# Tuning a nanobody against a HEAT repeat protein

The target is a HEAT repeat domain-containing protein from Paenibacillaceae.

Target sequence: MEDWHNIIHDPNKDIYQKFDEQVDTFWRWSKTVKQEFEWETLYPNWELLNTIFNSLIDTTSYVDWDQRTINNLLFIIGRDNESELLIQKVAEYPKSILFLGKEGLSCSDADTKWQLAHYLTHAKSLQPETEEIILKYFEDQNEYVRRRALLALGILKSKYAEQCALESWRTGMKYQKLAALEVLNQMSSPHYLSLV

Starting nanobody, numbered sequentially along the chain: QVQLQESGGGLVQPGSSLRLSCAASGFYFKRYAMHWVRQAPGKGPEWVSSILGRSELTNYATSVKGRFSISRDNPSKTLYLQMNSLRPEDSAVYYCARSDEEPDSDSDDDIGYRGQGTQVTVSS

Backbone model:
């Protein structure tokens, strides 16, 4: 607790250095634990990491983030898959969540990608680019990422939502079909009744 | 290994509410759909409600829709069923259940694990 005040207010480090160090601290800690179940919840310094993450997002612009910062943002968002507090903070800024949504398309971590697919719904004001990025998540090889992308199109009432729902239905996969029915219902699609 | 422990059942009057809980352990709770199933005396098991791993979808049997609400708290690994406007036909043993397979799968089967159940009796 006391050390946190000194870390947060260190005058010799800018916010980028503070963030890099907090992510590195998490990463080093993660090598010391068995990564089973909800293992990330065992990290003792989530509150400090959240504070510094939020300060980075509130005080910097996405146009100035270098590749190291982007990689660290994408990494730590994926590790915050239980609470989703970090990505919710980014989603307060539509341009920032859209920017990370674009950067995350090349990410290998499904936990980062499904969160980006969902929280892009907070950038509705930036349509049509927002739905164009969500459509790319809809093509992901991971079923859960595709599921969350489809649900996001439904939330946005995207003109693509109905056709993507029909595509998901035709896969025959249980959870793709459930998500398809939900989206068709949200869209008031006449196809909903023919599939139930 | 996988453990599911239901609680919150009891004897109540028609129109009452109850909240069932299910404590889960031994698996990645957030990665699995969870379910409530009930079984009345002399009847087969009846699916009641399902919730997907991050609460992104919920679904209900027509007999309970509008009266029951499923929820989950992933940090505490707990599944809930809020039961409102209870009726005598809701009397049953209620079981918390987990899907048999992780969600990449195409399997439709799938209530593979369940707890011991908690008795709900709605009687005047």
């Amino acid at each position: 607790m006391e050390d946190w005040h000194n870390i947060i207010h260190d005058p010799n480090k800018d916010i980028y250095q503070k963030f890099d160090e907090q992510v590195d601290t998490f990463w080093r800690w993660s090598k010391t634990v068995k990564q089973e179940f909800e293992w990330e919840t065992l990290y003792p310094n989530w509150e400090l990491l959240n504070t510094i993450f939020n300060s980075l997002i509130d005080t910097t612009s996405y146009v100035d983030w270098d590749q190291r910062t982007i990689n660290n943002l994408l990494f730590i968002i994926g590790r915050d898959n239980e609470s989703e507090l970090l990505i919710q903070k980014v989603a307060e800024y539509p341009k920032s969540i859209l920017f990370l949504g674009k950067e995350g398309l090349s990410c290998s971590d499904a936990d980062t990608k499904w969160q980006l697919a969902h929280y892009l719904t907070h950038a509705k004001s930036l349509q049509p680019e927002t739905e164009e990025i969500i459509l790319k998540y809809f093509e992901d090889q991971n079923e859960y990422v595709r599921r969350r992308a489809l649900l996001a199109l439904g939330i946005l009432k995207s003109k693509y939502a109905e056709q993507c729902a029909l595509e998901s239905w035709r896969t025959g996969m249980k959870y793709q079909k459930l998500a398809a029915l939900e989206v068709l219902n949200q869209m008031s699609s006449p196809h909903y009744l023919s599939l139930v | 290994q996988v453990q599911l422990q239901e609680s919150g059942g009891g004897l109540v009057q028609p129109g009452s509410s109850l909240r069932l809980s299910c404590a889960a352990s031994g698996f990645y709770f957030k990665r699995y759909a969870m379910h409530w199933v009930r079984q009345a005396p002399g009847k087969g098991p009846e699916w009641v409600s399902s919730i997907l791993g991050r609460s992104e979808l919920t679904n209900y049997a027509t007999s309970v829709k509008g009266r029951f609400s499923i929820s989950r708290d992933n940090p505490s690994k707990t599944l809930y069923l809020q039961m409102n406007s209870l009726r005598p036909e809701d009397s049953a043993v209620y079981y918390c259940a987990r899907s048999d397979e992780e969600p990449d799968s195409d399997s439709d089967d799938d209530i593979g694990y369940r707890g011991q159940g908690t008795q709900v009796t709605v009687s005047s």

All structures and outcomes here are predictions from a model, and none has been checked by experiment.

## 1. F27->V

The nanobody's F27, in CDR1, only grazes target F37. If F27->V were made, would binding suffer?

Prediction: Yes, binding is expected to suffer, so the starting design remains the current lead.

The mutant has no reliable pose. With so little contact to lose, the ring may matter mainly for shaping CDR1.

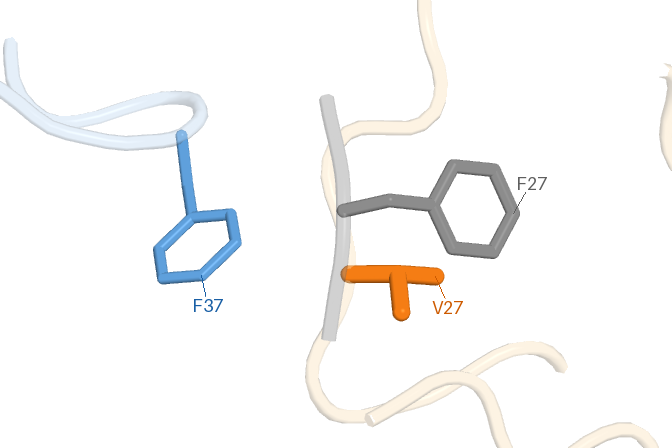
F27->V beside target F37, with the old side chain gray, the new one orange and the target blue. Each close-up shows one of several predicted models, with close polar atoms joined by dashes; the text follows the consensus of the predictions, so the two can differ.

## 2. F29->T

Also in CDR1, F29 brushes target E38. How does F29->T compare with the current lead in affinity?

Prediction: It falls far short in modelled affinity and is dropped.

Again, no dependable pose emerges. Small, polar threonine may be unable to replace a ring that supports the loop from within.

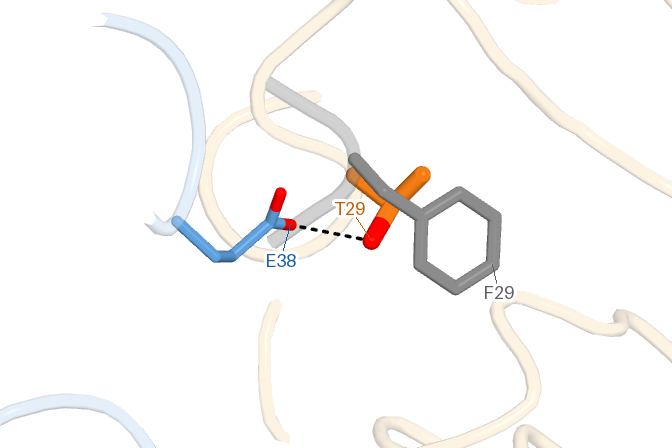
F29->T next to target E38.

## 3. E101->R and P103->D

In CDR3, E101 has no lasting target contact, while P103 rests against target Y175. Are E101->R and P103->D likely to make the binder stickier?

Prediction: Yes, likely much stickier. This mutant becomes the current lead.

D103 stays against Y175 and adds a backbone hydrogen bond to target R147, while binder N59 now meets target L178. An acid plausibly suits the neighborhood of a positive arginine. R101 makes no steady contact, but neither mutation can be credited alone.

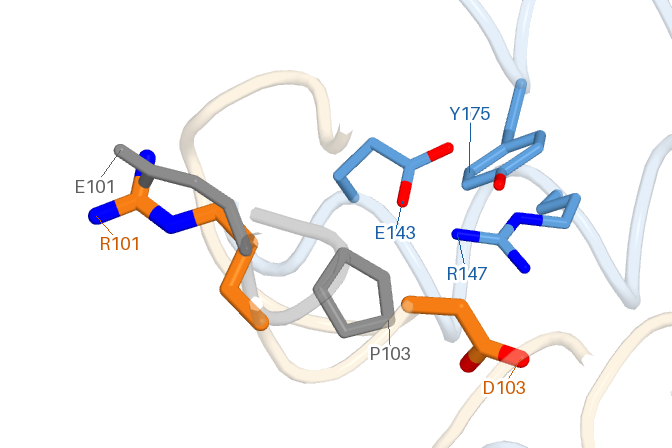
P103->D and E101->R with target E143, R147 and Y175.

## 4. F29->K

The binder's F29 still makes only glancing contact with target E38. Would F29->K hurt binding?

Prediction: Yes, computed binding suffers badly, and F29 stays.

The pose shifts. Lysine forms a salt bridge with target E40, hydrogen bonds to N81 and the F37 backbone, and lies against F37 and E38. Meanwhile, binder Y28 loses its packing against those two residues, and binder K30 its salt bridge to target E82. Both polar replacements fare poorly, suggesting that the loop needs a hydrophobic residue here.

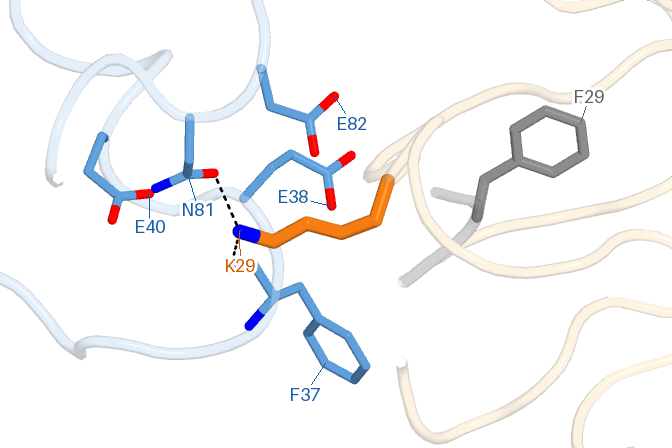
F29->K among target F37, E38, E40, N81 and E82.

## 5. D110->E

D110, in CDR3, just reaches target K174. How does D110->E measure up against the current lead?

Prediction: It comes out ahead in predicted affinity and becomes the current lead.

Glutamate keeps the negative charge and adds a methylene group, but it has no stable target partner. The contacts do not explain the gain.

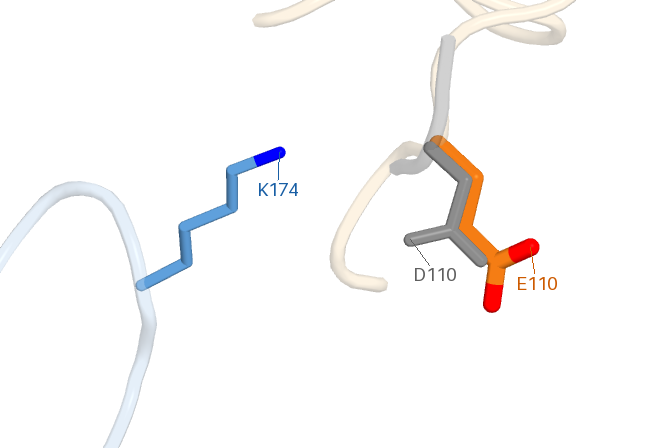
D110->E near target K174.

## 6. S55->T and G112->A

Neither S55 in CDR2 nor G112 in CDR3 consistently touches the target. Are S55->T and G112->A likely to tighten binding?

Prediction: No, binding is likely about unchanged, and the pair is not kept.

Threonine's extra methyl group plausibly helps it settle against target R148 and L151. However, binder E56 loses its hold on target Y144 and R147. Gains and losses may cancel.

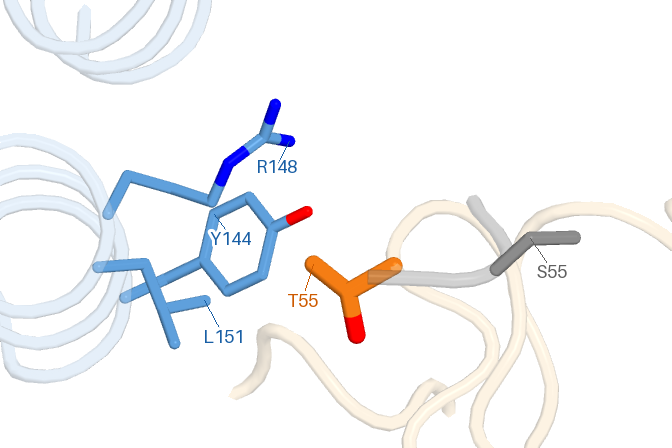
S55->T with target Y144, R148 and L151.

## 7. E56->Q and D109->T

In CDR2, E56 forms a salt bridge with target R147, hydrogen bonds to Y144 and touches R148 and L151. In CDR3, D109 forms a salt bridge with target K174 and hydrogen bonds to K174 and Y175. Would binding suffer with E56->Q and D109->T?

Prediction: Yes, a large loss is expected. The current lead stands.

Q56 disengages, while T109 keeps the hydrogen bonds but not the salt bridge. Binder R31 also loses its pairing with target D111. Neutralizing acids that face positive residues probably hurts, though each mutation's share is unknown.

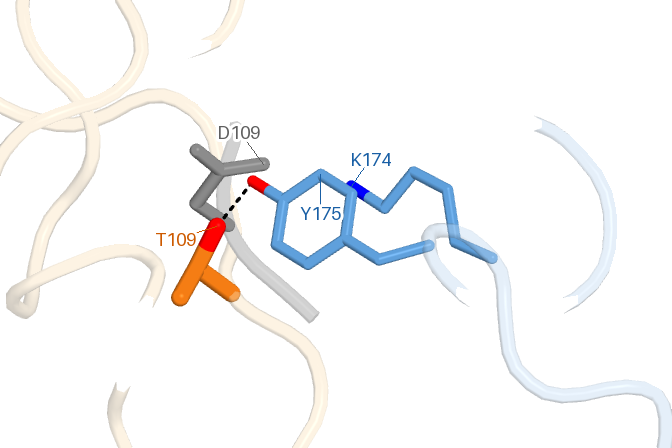
D109->T beside target K174 and Y175.

## 8. Y28->R and L57->I

Y28, in CDR1, lies against target F37 and E38 and hydrogen bonds to N81. L57, in CDR2, nestles among the target's helical residues L151, L178, A179 and E182. How does a mutant with Y28->R and L57->I compare?

Prediction: Its computed affinity falls far below the current lead's, so both mutations are dropped.

I57 keeps the same neighbors. R28 trades the N81 bond for one to the F37 backbone, and binder E56 lets go of target Y144 and R147. The lost ring or isoleucine's different branching could be responsible.

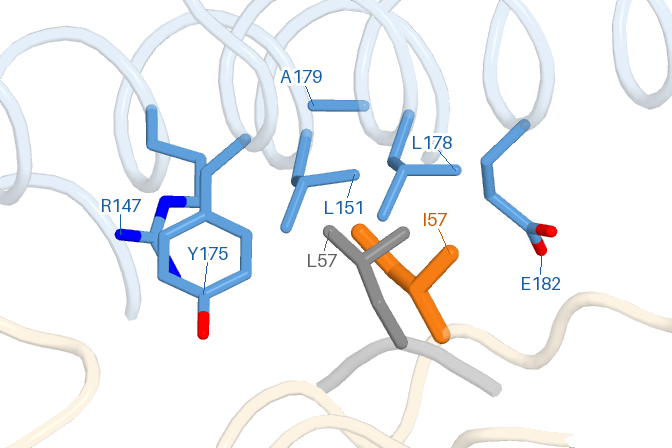
L57->I among target L151, L178, A179 and E182.

## 9. G112->A

The binder's G112 has no regular partner on the target. Is G112->A alone likely to make the nanobody stickier?

Prediction: No, likely far less sticky. Glycine stays.

Alanine makes no steady contact either, so the interface offers no explanation. CDR3 may need a backbone shape that favors glycine, although any such cost is masked alongside S55->T in mutant 6.

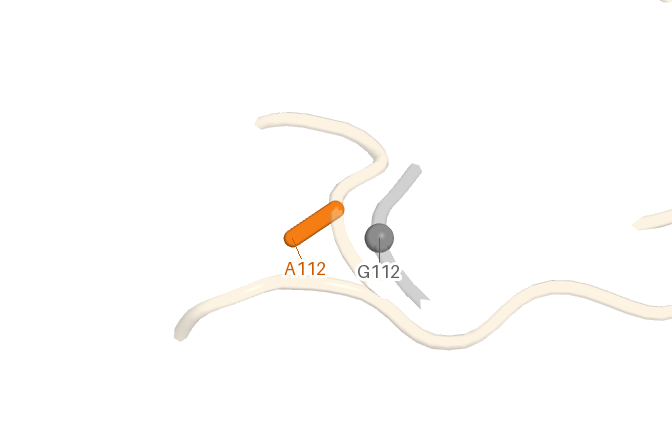
G112->A, with no target residue close enough to draw.

## 10. R54->I and D103->E

R54, in CDR2, leans on target W114, close to the like-charged R148. Binder D103 touches target Y175 and makes a backbone hydrogen bond to R147. Would R54->I and D103->E weaken binding?

Prediction: Yes, modelled binding weakens, and neither is kept.

I54 contacts target W114 and Y144 and makes a backbone hydrogen bond to R147. E103 touches Y144 and Y175 and forms a salt bridge with R147. Binder E56 loses both Y144 and R147, so the new contacts may largely displace existing ones.

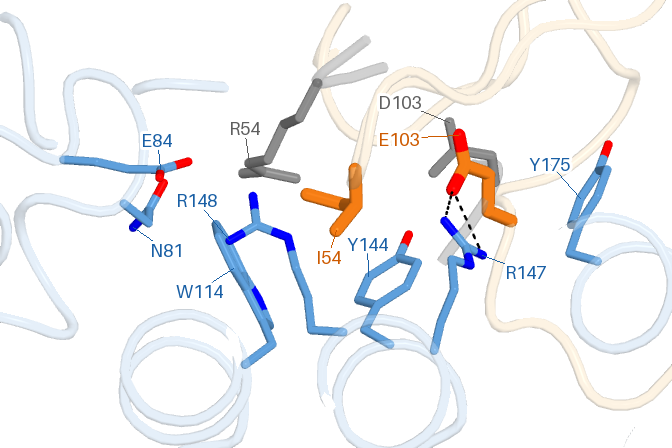
R54->I and D103->E with target W114, Y144, R147, R148 and Y175.

## 11. S55->T and E102->P

S55 in CDR2 and E102 in CDR3 both lack persistent target contacts. How does combining S55->T with E102->P compare with the current lead?

Prediction: It is expected to bind better, and it takes over as the current lead.

T55 again meets target R148 and L151. Binder D103 gains a salt bridge to R147, and binder Y28 and L52 gain packing against target E82 and L178, respectively. Binder K30, R31 and E56 give up some contacts. P102 has no steady partner but may stiffen CDR3 beside D103, although its effect is not isolated.

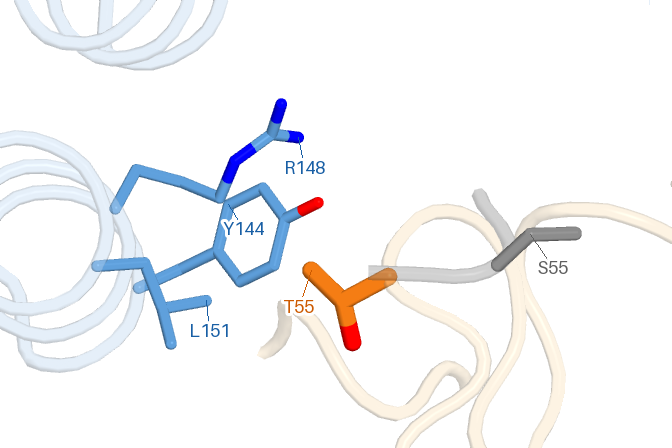
S55->T alongside target Y144, R148 and L151.

## 12. K30->R and R54->V

K30, in CDR1, hydrogen bonds to the backbone of target E82, and binder R54 rests on target W114. Are K30->R and R54->V likely to strengthen the grip?

Prediction: No, the grip is likely much weaker. Both are discarded.

R30 keeps the hydrogen bond and adds a salt bridge to target E84, but V54 loses W114 and only skims E84, Y144 and R148. Valine may be too short to reach the tryptophan, though R30 could share the blame.

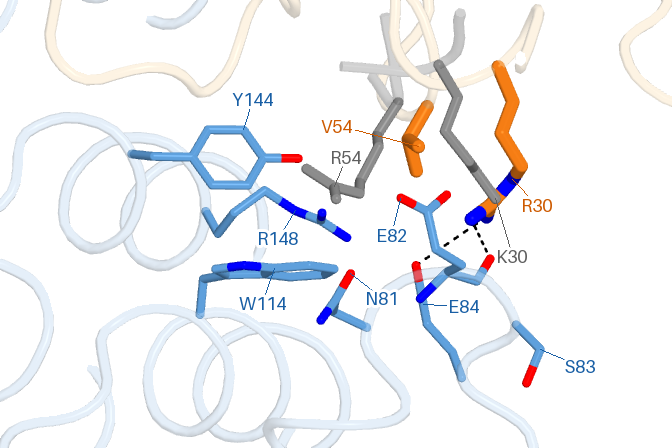
K30->R and R54->V with target E82, E84, W114, Y144 and R148.

## 13. D104->W

D104, in CDR3, touches target Y144 and sits near another acid, target D111. If D104->W were made, would binding suffer?

Prediction: Yes, predicted binding drops sharply, so D104 stays.

Tryptophan removes the charge repulsion and still contacts Y144, while binder Y28 loses its packing against target F37. The bulky ring may disturb how the nanobody sits, but the contacts do not clearly explain so large a loss.

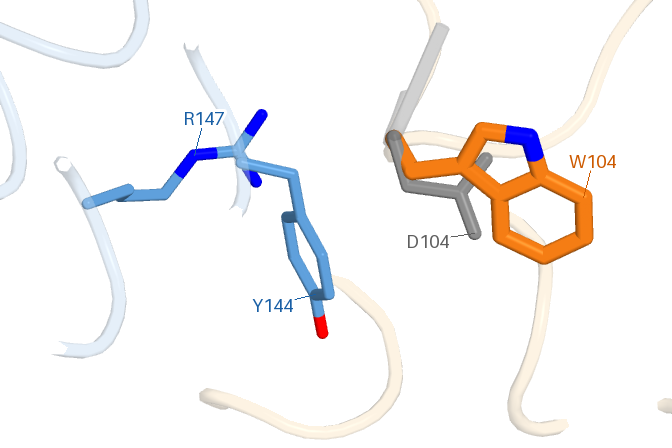
D104->W beside target Y144 and R147.

## 14. R101->K and G112->A

Neither R101 nor G112, both in CDR3, holds a contact with the target. Where do R101->K and G112->A leave affinity?

Prediction: Modelled affinity closely matches that of the current lead, which is retained.

Neither new side chain engages the target steadily, and lysine preserves the positive charge. The contacts do not reveal why G112->A is tolerated in combination yet costly alone.

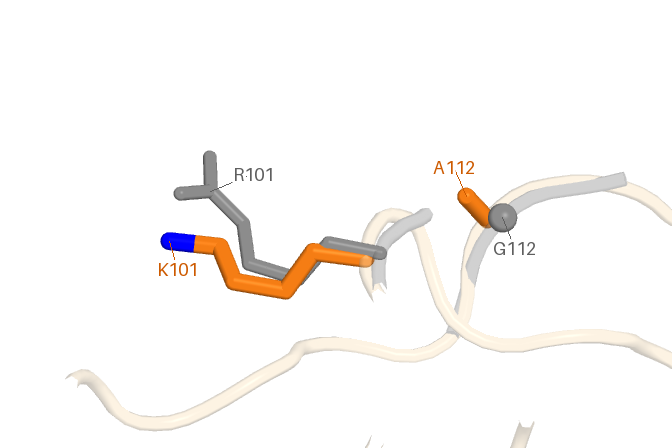
R101->K and G112->A, with no target residue near enough to show.

## 15. L52->D

L52, in CDR2, sits against target Y175 and L178. Is L52->D likely to make the binder stickier?

Prediction: No, likely far less sticky. Leucine is kept.

D52 touches Y175 but not L178. Binder L57 also loses target L178 and A179, and binder D109 its backbone hydrogen bond to K174. Aspartate is costly to strip of water, which probably makes it a poor match for this hydrophobic patch.

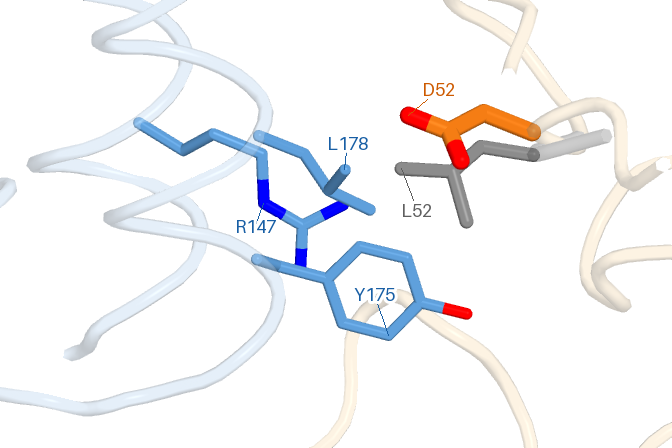
L52->D with target R147, Y175 and L178.

## 16. Y28->T and D109->Y

Binder Y28 spans target F37, E38 and E82 and hydrogen bonds to N81 and E82. Binder D109 pairs with the charge of target K174 and hydrogen bonds to K174 and Y175. Would Y28->T and D109->Y harm binding?

Prediction: Yes, binding is expected to decline. The current lead stands.

T28 reaches only E38, where it forms hydrogen bonds. Y109 lies against K174 and Y175 without the former polar bonds. Either loss could outweigh a new salt bridge between binder R54 and target E84.

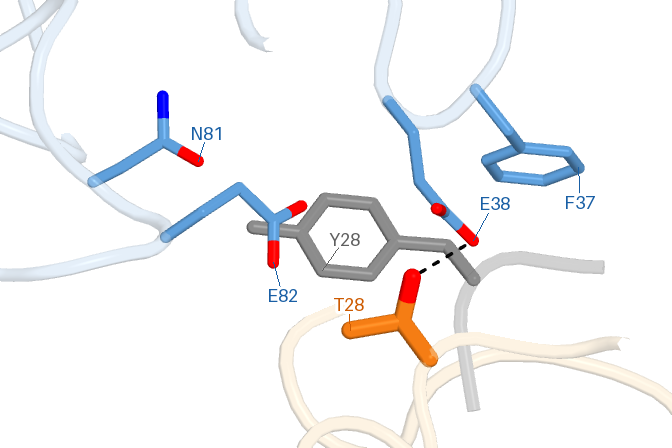
Y28->T among target F37, E38, N81 and E82.

## 17. L57->K

Binder L57 is tucked against target L151, L178, A179 and E182. How does L57->K compare with the current lead?

Prediction: It falls far short in computed affinity and is dropped.

Lysine could in principle pair with E82, but no trustworthy pose is found. The site is mostly nonpolar and probably accommodates a charge poorly.

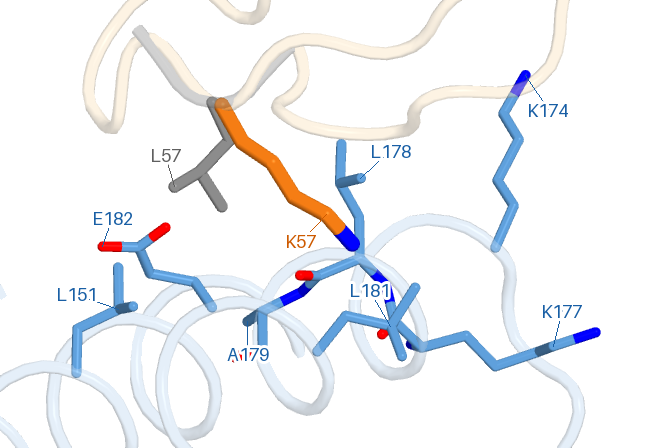
L57->K laid onto the earlier design's pose, near target L151, L178, A179 and E182.

## What this target wants from a binder

The best design carries S55->T, E101->R, E102->P, P103->D and D110->E. It is predicted to bind far better than the starting nanobody, with a confidently modelled interface.

Final sequence: QVQLQESGGGLVQPGSSLRLSCAASGFYFKRYAMHWVRQAPGKGPEWVSSILGRTELTNYATSVKGRFSISRDNPSKTLYLQMNSLRPEDSAVYYCARSDRPDDSDSDDEIGYRGQGTQVTVSS

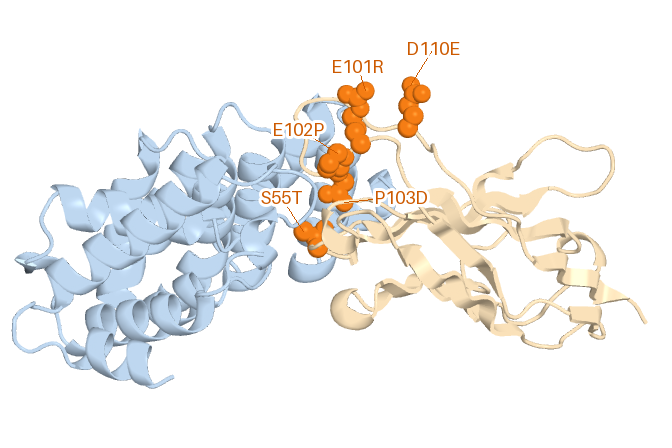
The final complex, with the target pale blue, the binder pale orange and the mutated side chains as orange spheres.

The predictions favor nonpolar contact between CDR2 and the target's helices. Binder leucines 52 and 57 cover the patch around target L151, Y175, L178 and A179, with T55 alongside and the long R54 reaching target W114.

In CDR3, they favor acids facing positive residues, with binder D103 at target R147 and binder D109 at target K174. In CDR1, tyrosine 28 offers both a ring and a hydroxyl to the target's loops around F37 and E82. The evidence for positions 28, 54, 55, 103 and 109 comes from paired mutations, so it is less certain. Glutamate is favored over aspartate at 110 despite making no steady contact.

The predictions argue against charge at binder positions 52 or 57, tryptophan at 104, G112->A on its own, and replacing F27 or F29, which seem to matter despite scarcely touching the target.